Interviewer: What is the target, and where is the site?

Designer: It is a lipoic acid-binding regulatory protein from Thermodesulfobacteriota, possibly one domain of it. Our binder, a nanobody, is modelled against a site of helix, strands and loops. All structures and outcomes here are computed rather than measured, so real binding may differ.

Interviewer: The target sequence is: MTDSSADNSTGTPCRPEINYPCIWEYRVIGTDRQRLTEIIMSACEPAVPTIRDGNRSSQGRYCSVNATVEVSSEDMRLAIFARISNNPEIKLVI

The starting nanobody is: EVQLVESGGGLVQPGGSLRLSCAASGRIDNINYMGWYRQAPGKGRELVAGIRVQDGFAGYADSVKGRFTISRDNAKNTLYLQMNSLRPEDTAVYYCAFYLRRPPGPPPPFTAYWGQGTLVTVSS

This is the structural model for those sequences.
């Protein structure tokens, strides 16, 4: 119930709970599929993601990669998000 | 702190349309990314669409591309999801999320705000 947050979870509006550990999916968009895979693998270390290519338009400048990985906490989930999104080769991570 | 409130869900027939809205209860600065997720009963949370605030670049899950459009109102920090050609498999609770880059300080460098969800039911 209690944590170090000054907000006190009993006074915070209800929000959906994510029950950790869980499998979380990231969709990562950029211009170079091999680089996206390398970036995702590094961001998830020491966890090992399952990586799948997303649909690709042969006409598009962008490609996508889906990655699923077990995350043990919200901190881990957001740290992975941050490592991916902070890389300038990444157009969008969702 | 600030909370997000989704609205616009409801019951609709296959082939119908709905427009979801997500508004913040207060002012939020430094939003970098906004997105929609959904969760069907007995399934994990699935990404639907996301938008980068800086330039409006939008990305979609393959299952909704061409049918759903993500957009935002810059003046009010309101996020929208226009859902057309709805199918029974789109039935889920839809959640919005805003991702903020935090100033230098303790990790993680992002904070995510989530809404409480709005139910969309697509059934004949």
């Amino acid at each position: 119930m209690t944590d170090s947050s000054a907000d006190n979870s009993t006074g915070t509006p209800c929000r959906p709970e994510i029950n950790y550990p869980c499998i979380w999916e990231y969709r990562v968009i950029g211009t170079d599929r091999q680089r996206l895979t390398e970036i995702i693998m590094s961001a998830c270390e020491p966890a090992v993601p399952t990586i799948r290519d997303g649909n690709r338009s042969s006409q598009g400048r962008y490609c996508s990669v889906n990655a699923t990985v077990e995350v043990s906490s919200e901190d881990m989930r957001l740290a992975i998000f941050a490592r991916i999104s902070n890389n300038p080769e990444i157009k969008l991570v969702i | 702190e600030v909370q997000l409130v989704e609205s616009g869900g409801g019951l609709v027939q296959p082939g119908g349309s709905l427009r979801l809205s997500c508004a913040a209860s207060g002012r939020i600065d430094n939003i970098n990314y906004m997105g929609w997720y959904r969760q069907a009963p007995g399934k994990g949370r699935e990404l639907v669409a996301g938008i980068r605030v800086q330039d409006g670049f939008a990305g979609y899950a393959d299952s909704v591309k061409g049918r759903f459009t993500i957009s935002r109102d810059n003046a009010k920090n309101t996020l929208y999801l226009q859902m057309n050609s709805l199918r029974p498999e789109d039935t889920a609770v839809y959640y919005c999320a805003f991702y903020l880059r935090r100033p230098p300080g303790p990790p993680p460098p992002f904070t995510a705000y989530w809404g409480q969800g709005t139910l969309v039911t697509v059934s004949s």

Numbering runs sequentially along each chain, without an antibody scheme. What do the nanobody edits G59→E, R101→Q and F110→S do?

Designer: G59 grazes target I29, L92 and I94, R101 hydrogen-bonds to target N86, and F110 rests on target F81 and A82. The calculation strongly disfavors this candidate and finds no reliable pose. Putting polar groups against hydrophobic surfaces may be costly.

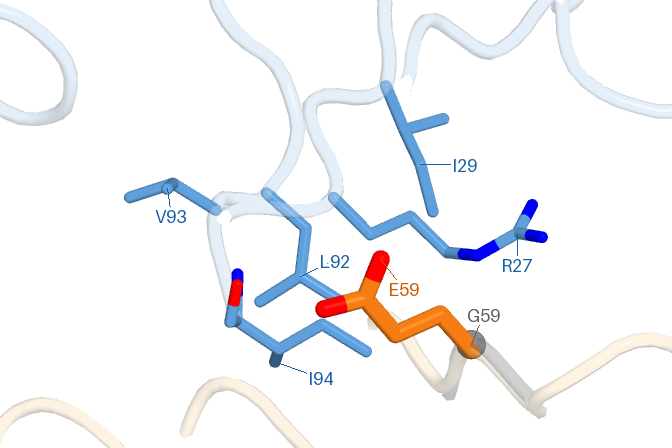
G59→E overlaid on the earlier pose near target I29, L92 and I94, with the old side chain gray, the new orange and target residues blue. Dashes in these pictures mark polar contacts in a single prediction; some don't hold up in repeat predictions, and the text doesn't count them.

Interviewer: What about G50→P, F57→L, A58→L and Y99→W?

Designer: In CDR2, G50 brushes target L92 and I94, A58 brushes L92, and F57 covers I29, Y62, K91 and L92. In CDR3, Y99 meets target L78 and F81. The set is strongly disfavored. Its placement is uncertain, and no single edit can be blamed.

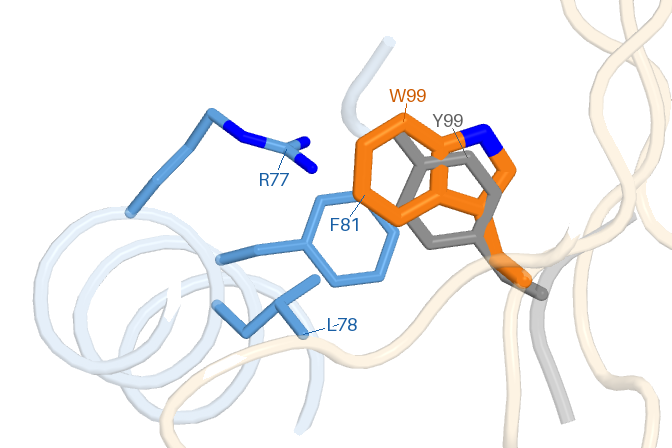
Y99→W overlaid on the earlier pose near target R77, L78 and F81.

Interviewer: And I51→M with G59→F?

Designer: Both original residues lightly touch target L92, with G59 also near I29 and I94. The calculation strongly disfavors the pair, leaving no dependable pose. A rigid ring may not fit where glycine sits, despite the hydrophobic surroundings.

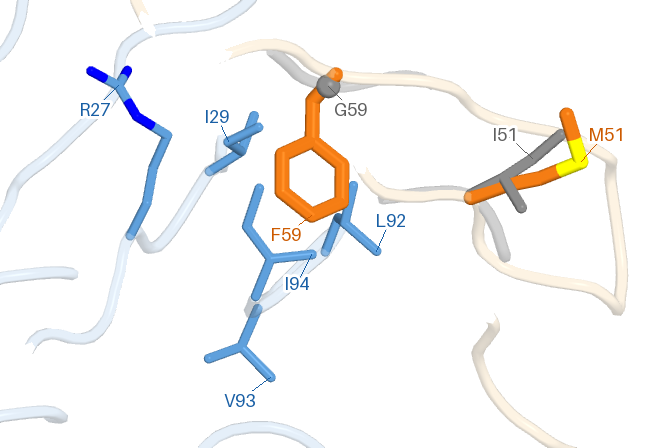
G59→F and I51→M overlaid on the earlier pose near target I29, L92 and I94.

Interviewer: How do G50→R and D55→Y fare?

Designer: G50 lies by target L92 and I94, while D55 forms a salt bridge with target K91. This candidate is heavily disfavored, with an unreliable pose. Burying arginine or removing the charge pair could each contribute.

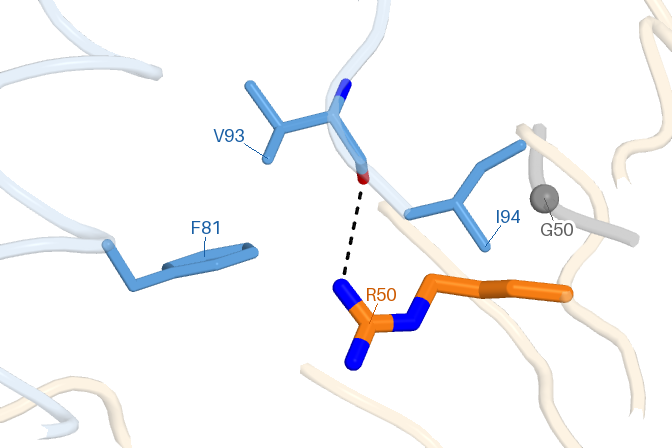
G50→R near target F81, V93 and I94.

Interviewer: What happens with G50→L and G59→V?

Designer: Both glycines skim target L92 and I94. The calculation strongly disfavors replacing them and cannot place the nanobody confidently. Their lack of side chains may let it approach the target strand closely.

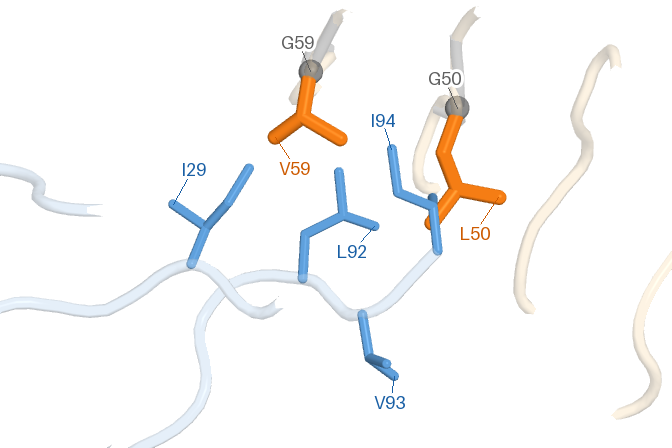
G59→V and G50→L overlaid on the earlier pose near target I29, L92 and I94.

Interviewer: And R52→Q, A58→N, G59→T and Y99→I?

Designer: R52 hydrogen-bonds to the backbone of target K91, close to that lysine's like charge. A58 and G59 graze target L92, and Y99 leans on L78 and F81. The combination is strongly disfavored, and there are no trustworthy new contacts to explain why.

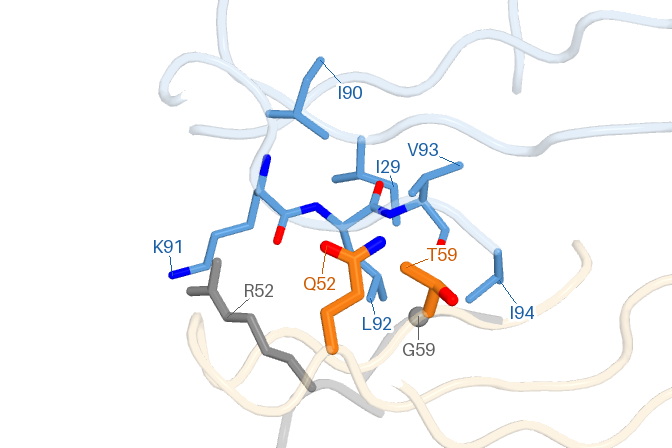
R52→Q and G59→T overlaid on the earlier pose near target I29, K91 and L92.

Interviewer: What about N32→D and Y33→V in CDR1?

Designer: N32 has no steady partner, while Y33 lies against target F81, S85 and L92. The calculation strongly favors this pair, which becomes the running best. D32 just reaches target S85, V33 keeps F81 and L92, and nanobody L47 loses target E25. Compact valine may fit this hydrophobic patch more easily, but the contacts hardly explain so large a gain, and neither edit is isolated.

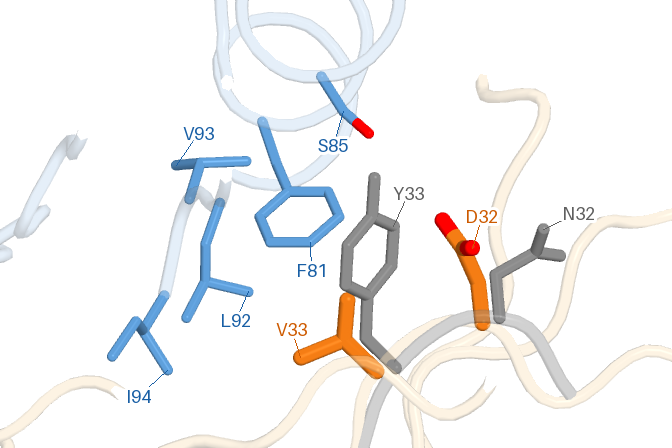
Y33→V and N32→D near target F81, S85 and L92.

Interviewer: Carrying those forward, what do G50→M, R52→T and P109→Y do?

Designer: G50 borders target L92 and I94, R52 bonds to the K91 backbone, and P109 rests on target A82. This candidate is strongly disfavored and has no settled pose. Crowding from either larger residue is plausible.

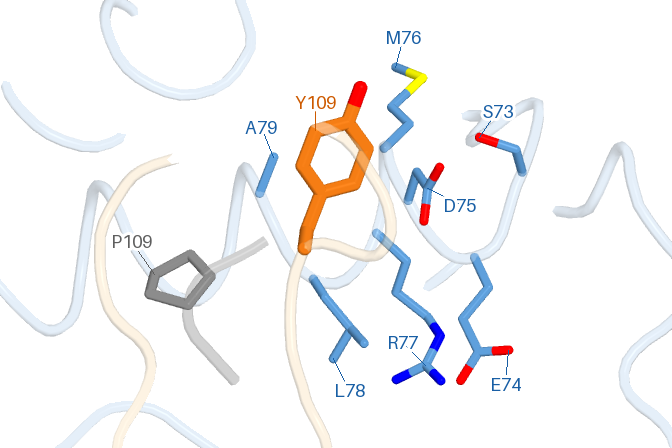
P109→Y overlaid on the earlier pose near target E74, D75 and L78.

Interviewer: How about F57→Y, Y99→N, R101→S and F110→I?

Designer: F57 covers the target patch around I29. On the target helix, Y99 meets L78 and F81, R101 bonds to N86, and F110 spans F81, A82 and S85. The calculation heavily disfavors the set, giving no reliable placement. Removing aromatic cover from the helix may contribute.

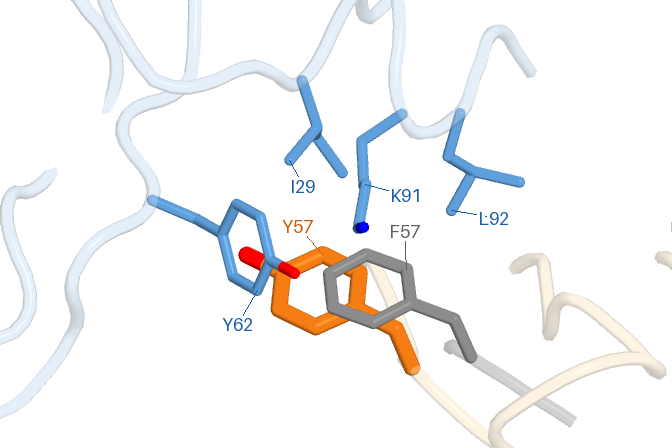
F57→Y near target I29, Y62, K91 and L92.

Interviewer: And F57→V, Y99→L and F110→W?

Designer: F57 sits against target I29, Y62, K91 and L92, while Y99 and F110 share target F81. The result is strongly disfavored, its pose uncertain. All the replacements are hydrophobic, which suggests that shape matters too.

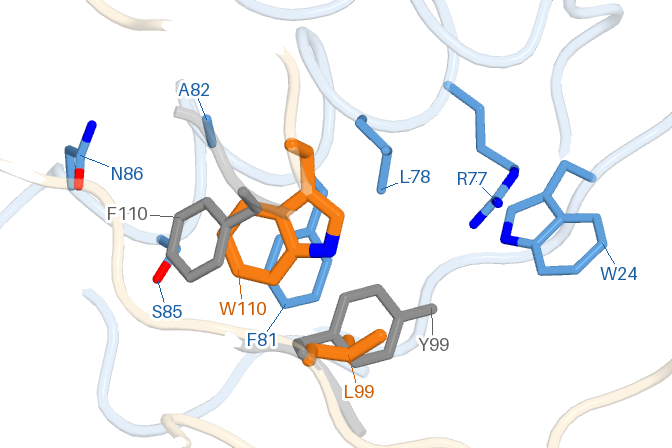
F110→W and Y99→L overlaid on the earlier pose near target L78, F81 and A82.

Interviewer: What comes of G50→E with G59→V?

Designer: The glycines lightly contact target L92 and I94. The calculation strongly disfavors this candidate, with no dependable pose. Proline, charged and hydrophobic replacements at nanobody position 50 all fare similarly, suggesting little room, although each comes with other edits.

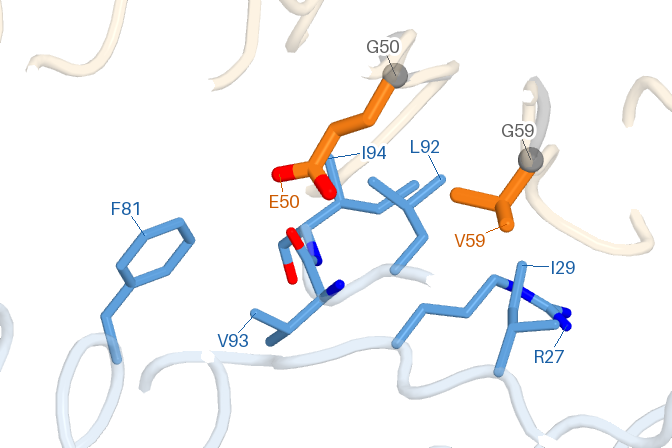
G50→E and G59→V overlaid on the earlier pose near target I29, L92 and I94.

Interviewer: What about R52→K, P108→G and A112→D?

Designer: R52 lies against target K91, P108 rests on target L78, and A112 grazes E74, R77 and L78. The calculation favors this set, making it the running best. D112 forms salt bridges with target R15 and R77 and contacts L78, despite the nearby negative E74. K52 and G108 touch the target only faintly. Nanobody R102 gains a salt bridge to target D75, while R101 loses target N86 and F110 shifts from F81 and A82 to E74 and L78. The new charge pairs may outweigh those losses.

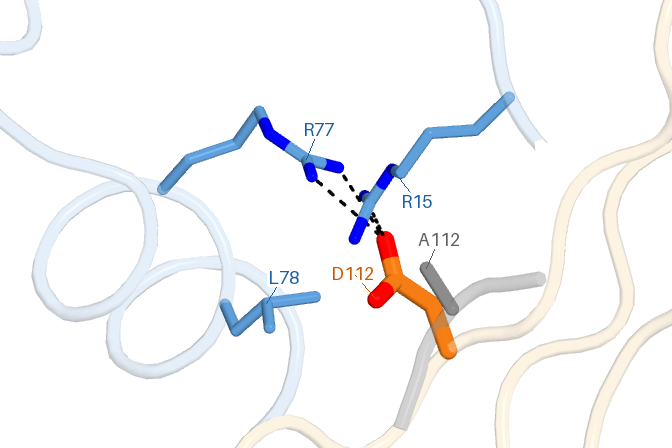
A112→D near target R15, R77 and L78.

Interviewer: From there, how do G59→N, R102→Y, P107→K and D112→L fare?

Designer: G59 skims target I29, L92 and I94, R102 pairs with target D75, P107 also touches D75, and D112 bridges target R15 and R77. The candidate is disfavored. N59 hydrogen-bonds to target R27, so a side chain can fit there, and K107 reaches target N86. However, Y102 has no steady partner and L112 only brushes the arginines. The lost salt bridges are a likely cost.

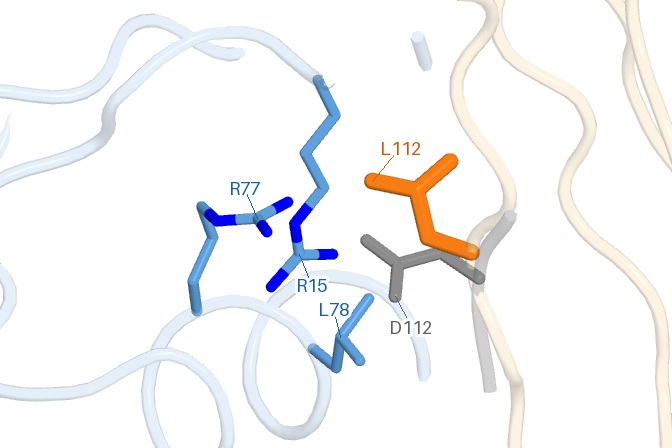
D112→L near target R15, R77 and L78.

Interviewer: And F57→V with Y99→F?

Designer: F57 spans target I29, Y62, K91 and L92, and Y99 spans L78 and F81. The calculation strongly disfavors the pair. V57 retains only L92 and F99 only F81, while the nanobody's salt bridges to target K91 and D75 disappear. Thinner packing probably loosens the interface, though either edit could be responsible.

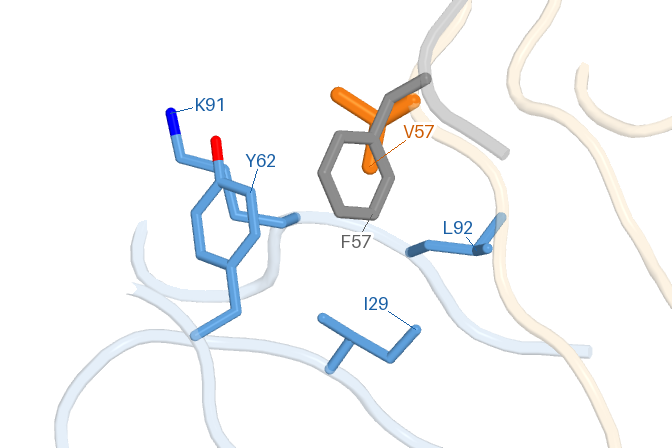
F57→V near target I29, Y62, K91 and L92.

Interviewer: What do G108→A and P109→T do?

Designer: G108 grazes target D75, and P109 now has no steady partner. The calculation is essentially indifferent, so the running best stays. The A108 backbone hydrogen-bonds to target N86, while T109 stays free. Nanobody R101 bonds to target S85 and N86, and F110 regains F81, but D32 loses a hydrogen bond to target S85 and R102 its bridge to D75. Gains and losses seem to cancel.

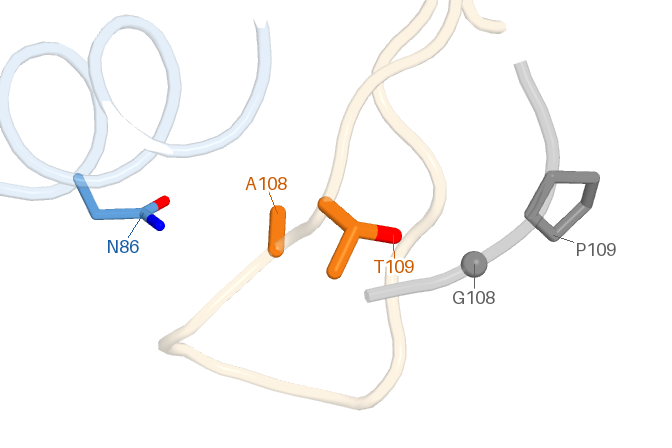
G108→A and P109→T near target N86, with the old binder overlaid on the new pose.

Interviewer: And P104→S, G108→A, P109→T and F110→Y together?

Designer: P104 brushes target N86, G108 brushes D75, P109 is free, and F110 lies on target E74 and L78. This candidate is favored by the calculation and becomes the running best. Y110 covers target F81, A82 and S85 and hydrogen-bonds to S85. The A108 backbone bonds to N86, T109 grazes A82, and S104 has no steady contact. Nanobody R102 again loses its salt bridge. Since the middle two edits alone are neutral, the gain appears to need F110→Y, P104→S or both. Tyrosine's ring and hydroxyl offer the likelier explanation.

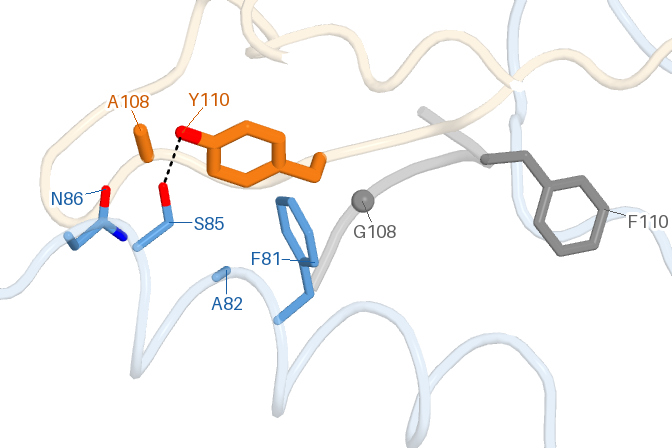
F110→Y and G108→A near target F81, A82, S85 and N86, with the old binder overlaid on the new pose.

Interviewer: Which design is best overall?

Designer: That one, carrying N32→D, Y33→V, R52→K, P104→S, P108→A, P109→T, F110→Y and A112→D. It is strongly favored over the start, with a confidently predicted interface.

Its sequence is: EVQLVESGGGLVQPGGSLRLSCAASGRIDNIDVMGWYRQAPGKGRELVAGIKVQDGFAGYADSVKGRFTISRDNAKNTLYLQMNSLRPEDTAVYYCAFYLRRPSGPPATYTDYWGQGTLVTVSS

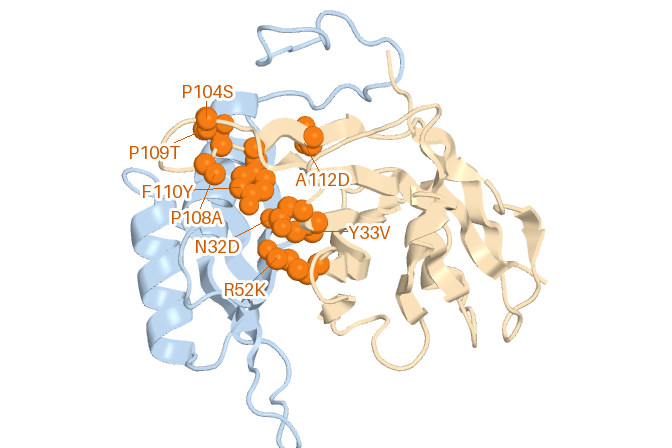
The final complex, with the target pale blue, the binder pale orange and side chains that differ from the start as orange spheres.

Interviewer: What does this target want from a binder?

Designer: The predictions favor well-fitted hydrophobic contacts: compact V33 against target F81 and L92, aromatic F57 on the I29 and Y62 patch, Y99 and Y110 along the helix, and framework W114 on target P16, I18 and W24. Around these, they favor acidic nanobody residues, with D55 facing target K91, D62 facing R27, and D112 facing R15 and R77, plus hydrogen bonds to target S85 and N86.

Because the edits come in groups, lessons about single positions remain inferences. Still, the predictions favor keeping the nanobody's glycines at 50 and 59, and they disfavor candidates that shrink F57, replace Y99 or remove the acids at 55 and 112.